# Antibody substitutions against a DUF370 domain-containing protein

The target is a DUF370 domain-containing protein from Bacillota.

Target sequence: MYLHLGGDRLVLLSQVVAIMEAGSSAMRAYAARAEAEGKLDPCRDGQVHAYVVTRDRVYASAISAATLQRRAVLAGRGLLNEG

Starting antibody Fv, with VH and VL each numbered sequentially: VH: EVQLQQSGPELVQPGASVKISCKTSGYTSNIYLMHWVKQSHGKSLEWIGGIGLEVDVTSYKQSFKDKATLTVDKSSSTAYMELNSLTSEDSAVYYCATSGFLYWGQGTLVTVSA VL: DILLTQSPAILSVSPGERVSFSCRASQSIDDRLHWFQQRINGSPRLLIEYASRSISGIPSRFSGSGSGTDFTLTINSVESEDIADYYCQQSYNGPRTFGSGTKLEIK

The two are predicted to dock like this:
């Protein structure tokens, strides 16, 4: 099961550790540190609203944390991937 | 559109210091670091380090920790790199680049004369 | 530091030909391999990130593939504007490193 992050990016749901709302200086510093270490997967499709944290990478997303959390629940139930 | 404008070429003597500037325009919230990259003539690119444009984060490649100093003037949206104790091995083109290396400055040629 | 080996050093092709650039990492770097173009007297330009992810504004004739240690940049049909040096960069571990580059020439 995959969590869709926008802009043709997706992450395996089982790898997601946390979904964090963006906007604080602390989260911007966290993202800057992640980029310096090569761990930041950047957002190229808008202003960043959330970070999806996995064990090996931090994904910046233009989709809100609330929306991504809802998608994670629905993806775990198999509702987002209908063909 | 983000644009990066670097300061002009420098001709300097061995042992001197030089300070290169990189001014940004068209800032977006997706820019976390300004990266600095060295390219010696006829050689590949080498990452020097990165500095946060809006946050207090600075990171250096170990081999450049004693050579380069990165600073930012937030009021002018300008990043700086100072190179100290210059030798002929420091002669190169130096680039600044934004997060993810999506936007690059035009490069600054530094020539260390004998 | 992770070593990136690019081969060959020079590729010579005719316009319209398909060309592939090789980048091999000294250890597995998952998909954390990025491709750059640098034209003569120009700055590097990001072509492909994360092995195969396209970048807005880059012609669709450029594509990337690979994971682990072996990575390929492909130009499906070479144009004269593609004359440049091509570099790979890894962002997996330690300081970011670049390959030594491959020069593309037109016959």
């Amino acid at each position: 099961m995959y969590l869709h992050l926008g802009g043709d990016r997706l992450v395996l749901l089982s790898q997601v550790v946390a979904i964090m709302e963006a906007g604080s200086s602390a989260m911007r510093a966290y993202a800057a540190r992640a980029e310096a270490e090569g761990k930041l997967d950047p957002c190229r499709d808008g202003q960043v609203h959330a970070y999806v944290v996995t064990r090996d990478r931090v994904y910046a997303s233009a989709i809100s944390a609330a929306t991504l959390q809802r998608r994670a629940v629905l993806a775990g139930r198999g509702l987002l991937n209908e063909g | 559109e983000v644009q990066l404008q670097q300061s002009g070429p420098e001709l300097v003597q061995p042992g001197a210091s030089v300070k290169i500037s990189c001014k940004t325009s068209g800032y977006t919230s997706n820019i976390y670091l300004m990266h600095w990259v060295k390219q010696s003539h006829g050689k590949s690119l080498e990452w020097i380090g990165g500095i946060g444009l809006e946050v207090d984060v600075t990171s250096y490649k170990q081999s450049f920790k004693d050579k380069a100093t990165l600073t930012v003037d937030k009021s002018s949206s300008t990043a700086y790199m100072e190179l100290n104790s210059l030798t002929s091995e420091d002669s190169a083109v130096y680039y600044c680049a934004t997060s993810g290396f999506l936007y690059w400055g035009q490069g600054t040629l530094v020539t260390v004369s004998a | 530091d992770i070593l990136l080996t690019q081969s060959p050093a020079i590729l010579s092709v005719s316009p319209g030909e398909r060309v592939s650039f090789s980048c091999r990492a000294s250890q597995s770097i998952d998909d954390r391999l990025h491709w750059f173009q640098q034209r003569i007297n120009g700055s590097p330009r990001l072509l492909i990130e994360y092995a195969s992810r396209s970048i807005s504004g880059i012609p669709s004739r450029f594509s990337g593939s690979g994971s682990g240690t072996d990575f390929t940049l492909t130009i499906n049909s070479v144009e004269s504007e593609d004359i440049a040096d091509y570099y790979c960069q890894q962002s997996y571990n330690g300081p970011r490193t670049f390959g030594s580059g491959t020069k593309l020439e037109i016959k």

All structures and effects described here come from comparing computer-predicted interfaces, and none has been measured.

## VH G100N and VL I55V

This pair of substitutions is predicted to weaken binding relative to the starting design. VH G100, in CDR-H3, hydrogen bonds through its backbone to target E35, whereas asparagine keeps no stable contact. VL I55 only grazes target R44, and valine loses even that. The lost bond to E35 is a plausible cause, although the two effects cannot be separated. The starting design remains the current lead.

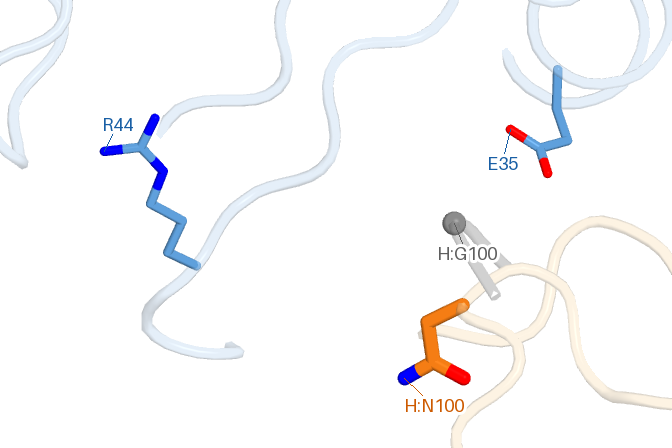
VH G100N beside target E35 and R44, with the old side chain in gray, the new one in orange and target residues in blue. The close-ups each come from a single predicted structure, whose polar contacts are dashed; the text goes by what most predictions agree on, which may be fewer bonds.

## VH S59N and L102E with VL D31Q and R96K

The candidate is predicted to be severely damaging, and it is set aside. Several of its contacts look attractive: VH N59 hydrogen bonds to the backbone of target A36, VH E102 forms a salt bridge with target R44, and VL K96 preserves arginine's bond to the backbone of target E35.

However, neutral VL Q31 gives up the salt bridge to target R57. Nearby, VL Y50 loses its bond to the backbone of target L40, and VL R53 its salt bridge with target D41. These light-chain losses may outweigh the gains.

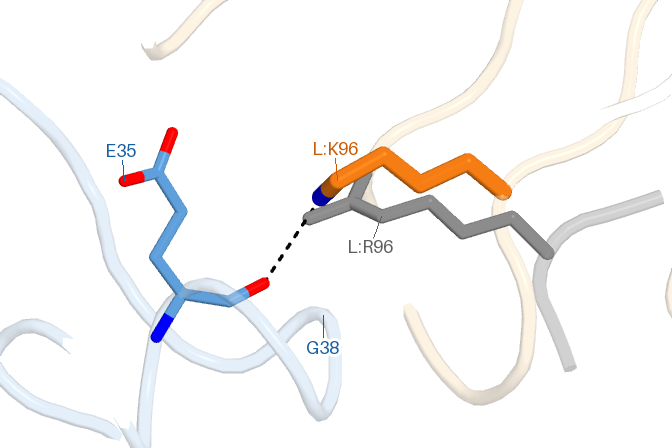
VL R96K with target E35 and G38.

## VH Y32G, S99T and G100N with VL D31N

Together these substitutions are predicted to weaken binding. VH Y32, in CDR-H1, lies against target A31, A32, L40 and Y51 and hydrogen bonds to Y51. Glycine has no side chain to cover this largely nonpolar patch, and the antibody shifts on the target.

VH T99 keeps the hydrogen bond to target E35 and adds contact with target P42. But VH N100 again loses the backbone bond to E35, and VL N31 loses the salt bridge to target R57. The missing ring is thus one of several likely costs, and the current lead stands.

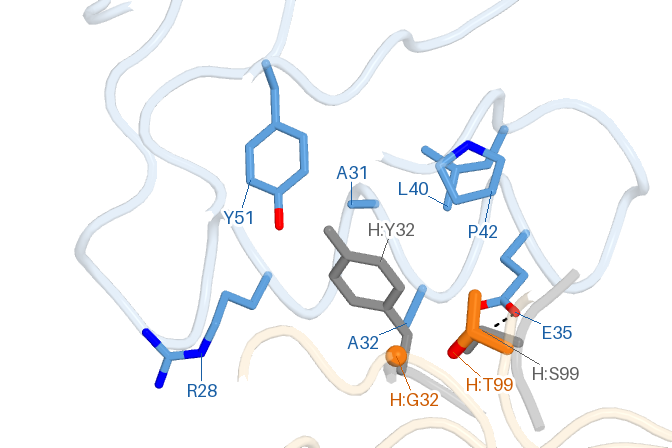
VH Y32G and S99T among target R28, A31, A32, E35, L40, P42 and Y51.

## VH L33G, S99T and G100S with VL S91T

A large loss of binding is predicted, so none of the four is kept. VH L33 rests on the target helix at A32, E35 and A36, where small alanines leave room for a bulky hydrophobic partner. Glycine abandons that surface.

VH T99 touches target E35 without serine's hydrogen bond, VH S100 trades the backbone bond to E35 for contacts with target P42 and R44, and VL T91 loosens the contact with target G38. Uncovering the helix probably contributes, though this candidate cannot show how much.

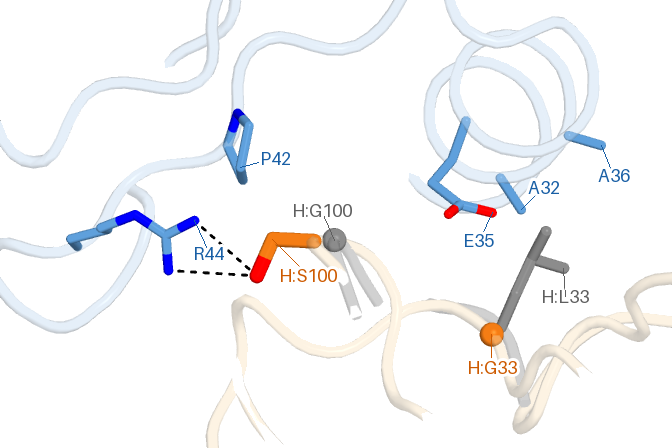
VH G100S and L33G with target A32, E35, A36, P42 and R44.

## VH L33F and E54D

These two substitutions are predicted to strengthen binding. VH F33 covers the same target residues as leucine, A32, E35 and A36, with a broader, flatter side chain. In CDR-H2, VH E54 scarcely meets target R28, but the shorter aspartate forms a salt bridge with it, presumably because its carboxylate is better placed.

Elsewhere, VL R96 gains a salt bridge with target E35, while VH Y32 loses contact with target Y51. Either substitution could supply the benefit, and both enter the current lead.

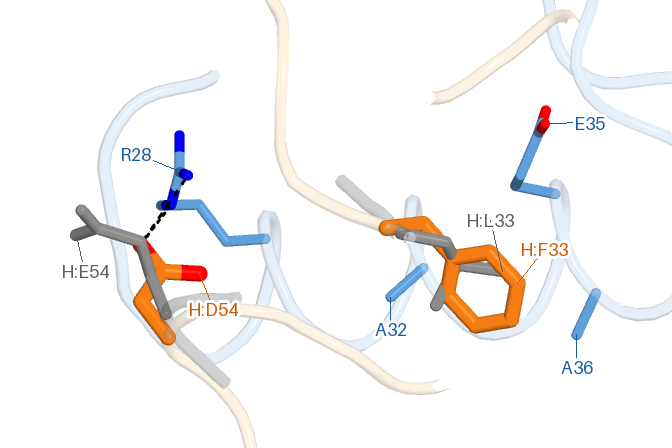
VH L33F and E54D with target R28, A32, E35 and A36.

## VH F33P and H35Q

The combination is predicted to be strongly damaging and is dropped. VH P33 still touches target A32 and E35 but no longer reaches A36, and proline may also distort the loop backbone. VH H35 both packs against target E35 and hydrogen bonds to it, whereas glutamine makes only glancing contact. New contacts from VH N30 and Y32 to a target loop apparently cannot make up for the looser hold on the helix.

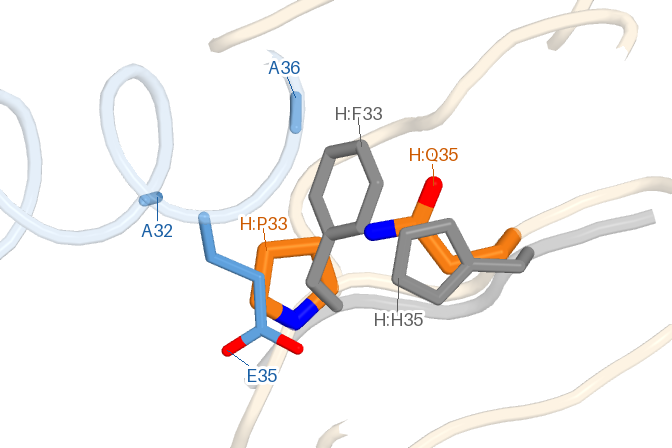
VH F33P and H35Q facing target A32, E35 and A36.

## VH Y32N, F33A and G100P with VL D31N

This candidate is predicted to weaken binding greatly, leaving the current lead in place. Its position on the target cannot be modelled reliably, so only the old contacts offer clues. The substitutions remove both aromatic rings that CDR-H1 lays on the target helix, constrain the VH backbone where it bonds to target E35, and neutralize a VL partner of target R57. Losing several anchors at once may leave no preferred way to dock.

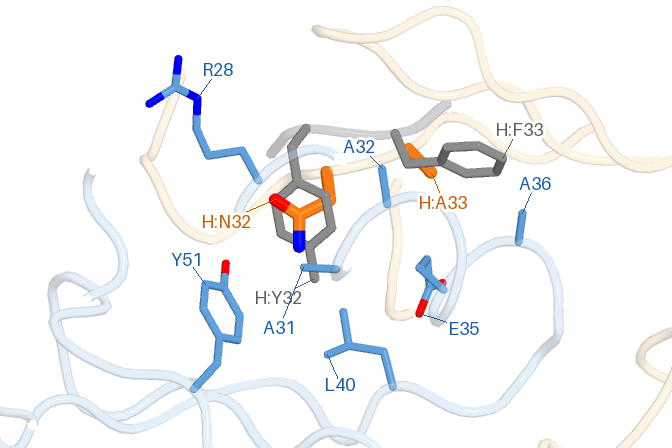
VH Y32N and F33A with target R28, A31, A32, E35, A36, L40 and Y51.

## VL R53A and I55P

Weaker binding is predicted for this CDR-L2 pair, which is not retained. VL R53 has mixed surroundings: it lies near the positive charges of target R9 and R57, yet packs against R9 and forms a salt bridge with target D41. Alanine removes attraction and repulsion alike.

VL P55 loses a faint contact with target R44, and the bridge from VL D31 to target R57 also disappears. The arginine may be useful on balance, but the proline could equally be responsible.

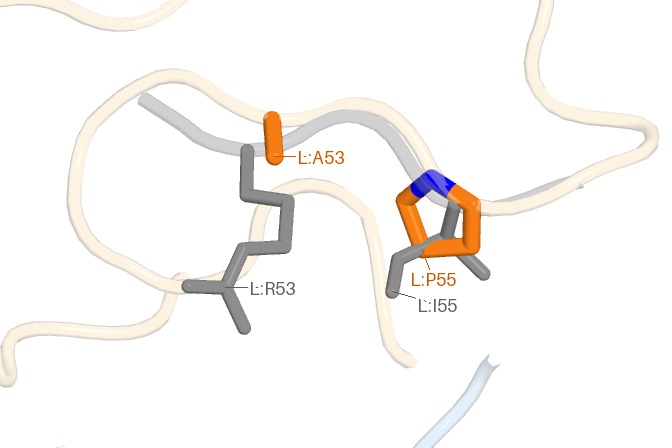
VL R53A and I55P, with the old binder laid onto the new pose and no target residue near enough to draw.

## VH D54K, V57R and S99N with VL S91A

The four substitutions are predicted to be tolerated, with binding about unchanged. VH K54 cannot keep the salt bridge to target R28 but still lies against it. VH R57 retains valine's contacts with target A29 and R33 while losing A32. Meanwhile, VH N99 and VL A91 settle more closely on target E35 and G38, respectively.

Small gains may offset small losses, and the bridge to target R28 appears dispensable in this setting. The current lead is unchanged.

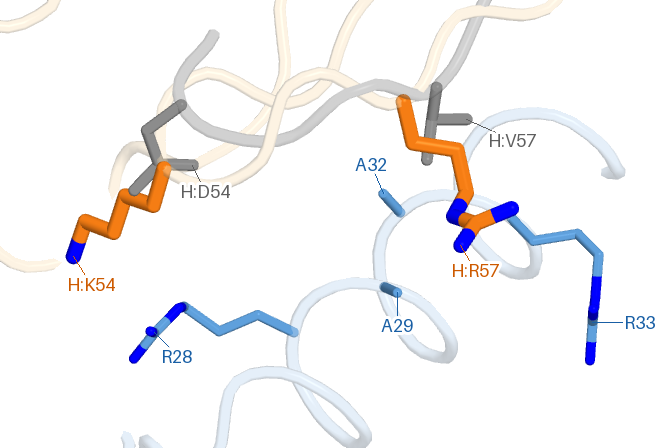
VH V57R and D54K near target R28, A29, A32 and R33.

## VH F33G

On its own, this substitution is predicted to be damaging. The packing of phenylalanine on target A32, E35 and A36 dwindles to a marginal contact with E35. The antibody shifts, bringing other CDR-H1 residues against target R28, while VH V55 and V57 lose some helix contacts and VL R96 loses its salt bridge with target E35. Because nothing else is substituted, the result isolates the value of this side chain, which seems to help seat the antibody. VH F33 stays.

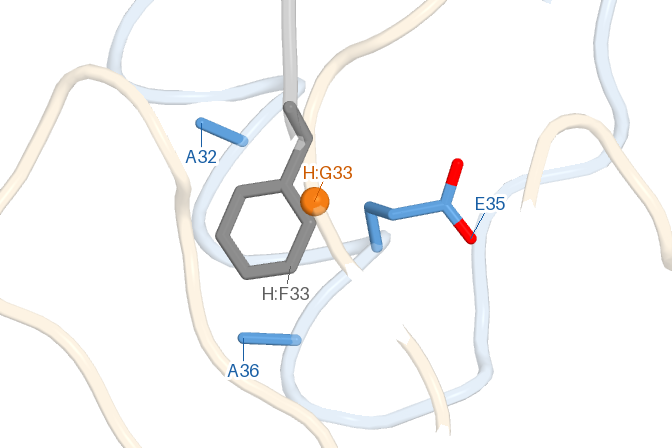
VH F33G opposite target A32, E35 and A36.

## VH G100H and VL R53Q

This pair is predicted to weaken binding and is not carried forward. VH H100 appears well accommodated: it keeps the backbone bond to target E35, adds a side-chain bond to it, and rests on target L40 and P42. VL Q53, however, loses arginine's contacts with target R9 and D41, and VL D31 parts from target R57. The resemblance to the candidate carrying VL R53A suggests a light-chain cost, although neither candidate isolates that position.

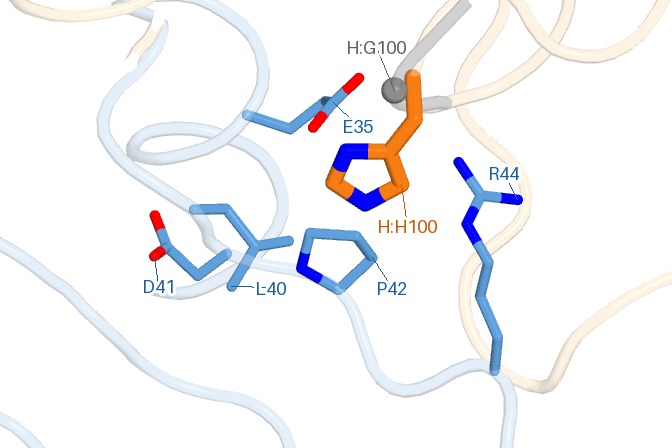
VH G100H with target E35, L40, D41, P42 and R44.

## VH F33Y

Tyrosine is predicted to be tolerated here, with no clear change in binding. Its ring covers target A32, E35 and A36 just as phenylalanine does, and the added hydroxyl finds no hydrogen-bond partner on the target. This fits a site that depends mainly on packing. The current lead keeps phenylalanine.

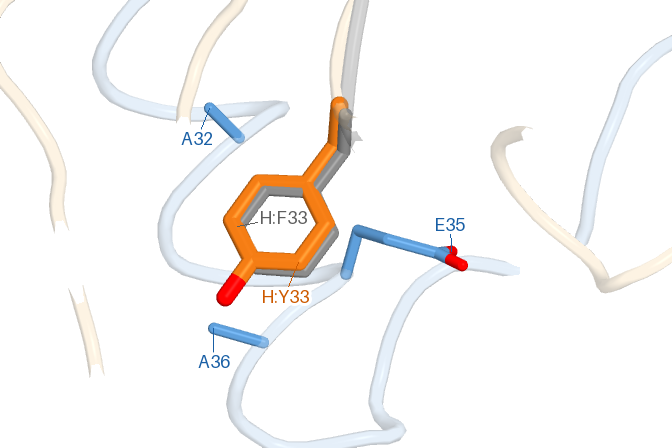
VH F33Y against target A32, E35 and A36.

## VH S99Y

This single CDR-H3 substitution is predicted to be advantageous. In the current lead, VH S99 only brushes target E35 and R44. Tyrosine reaches the target loop, packing against C43 and hydrogen bonding to its backbone, while its own backbone bonds to target R44.

VH N30 also gains contact with target V48, although VH G100 loses its bond to target E35. A large ring with a polar tip seems well suited to a loop that offers both packing surface and exposed backbone. VH Y99 joins the current lead.

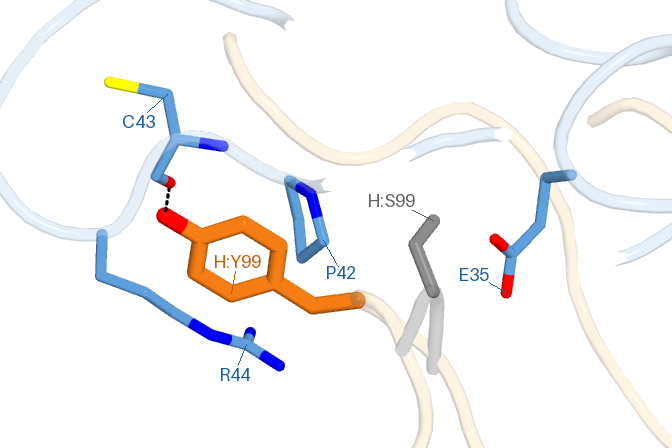
VH S99Y with target E35, P42, C43 and R44.

## VH I31L, H35N and G100S with VL Y50L

Predicted binding is essentially unchanged, and the candidate is not adopted. VH L31 loses a backbone bond to target R28, and VH N35 loses histidine's hold on target E35. VL Y50 bonds to the backbone of target L40 and lies against target D41 and R57, whereas leucine only skims D41.

In return, VH S100 bonds to target E35 and R44 and touches P42. VL R32 pairs with target D41, though VL D31 loses its bridge to target R57. The new contacts plausibly compensate for those lost, so the individual substitutions need not be neutral.

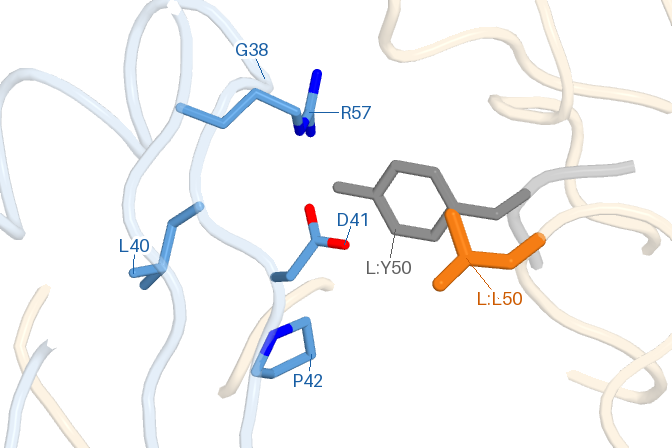
VL Y50L near target G38, L40, D41, P42 and R57.

## VH F33L and G100Q with VL R32D and Y50W

This combination is predicted to strengthen binding. VL R32, in CDR-L1, bonds to the target backbone at G38 and D56 but places a positive charge near target R57. Aspartate gives up those bonds and turns the repulsion into a salt bridge. VL W50 exchanges tyrosine's hydrogen bond for packing across target L40, D41 and R57.

Where glycine made little contact, VH Q100 lies against target E35 and P42, bonds to the backbone of target L40, and uses its own backbone to bond to target R44. VH L33 covers the same helix residues as phenylalanine. Better charge matching and fuller packing are both reasonable explanations, but no single substitution can be credited. All four are carried forward.

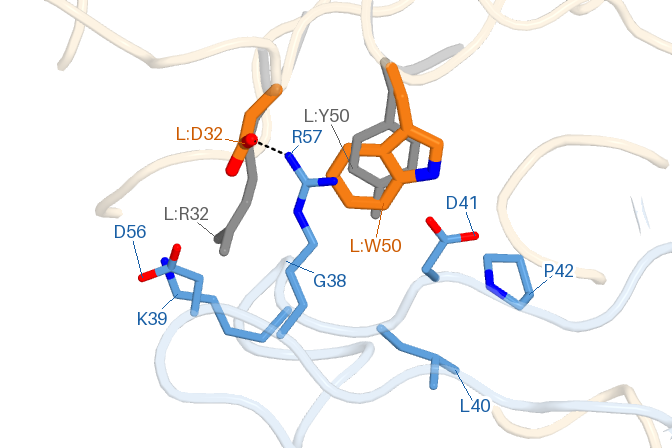
VL Y50W and R32D with target G38, K39, L40, D41, P42, D56 and R57.

## The resulting design

The best design overall carries VH E54D, S99Y and G100Q with VL R32D and Y50W, and VH position 33 has returned to leucine. It is predicted to bind far more strongly than the starting design, and its interface is modelled with confidence.

Final sequence: VH: EVQLQQSGPELVQPGASVKISCKTSGYTSNIYLMHWVKQSHGKSLEWIGGIGLDVDVTSYKQSFKDKATLTVDKSSSTAYMELNSLTSEDSAVYYCATYQFLYWGQGTLVTVSA VL: DILLTQSPAILSVSPGERVSFSCRASQSIDDDLHWFQQRINGSPRLLIEWASRSISGIPSRFSGSGSGTDFTLTINSVESEDIADYYCQQSYNGPRTFGSGTKLEIK

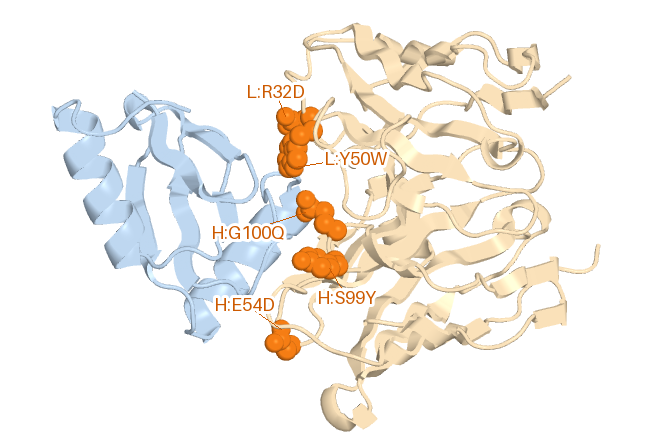
The whole final complex, with the target in pale blue, the binder in pale orange and side chains that differ from the start as orange spheres.

## What this target wants from a binder

Along the target helix from R28 to A36, the predictions favor substantial hydrophobic side chains. VH Y32 and position 33 provide this cover, supported by VH V55 and V57. Leucine, phenylalanine and tyrosine all serve at VH 33, whereas every candidate with glycine, alanine or proline there fares worse. Target E35 takes hydrogen bonds from VH H35 and VL R96. VH D54 pairs with target R28, although that bridge seems replaceable.

At the target loop from L40 to R44, the predictions favor side chains that both pack and hydrogen bond to the backbone. Tyrosine at VH 99 has the clearest support, since it brings a predicted gain by itself. Glutamine at VH 100 fits the same pattern, and tryptophan at VL 50 adds packing, but both are supported only as part of a group.

On the light chain, the favored arrangement is complementary charge: VL D31 and D32 face target R57, VL E49 faces target R44, and VL R53 faces target D41. The predictions argue against stripping the large side chains from CDR-H1, and they suggest caution in neutralizing VL D31 or R53, since new contacts elsewhere often fail to compensate.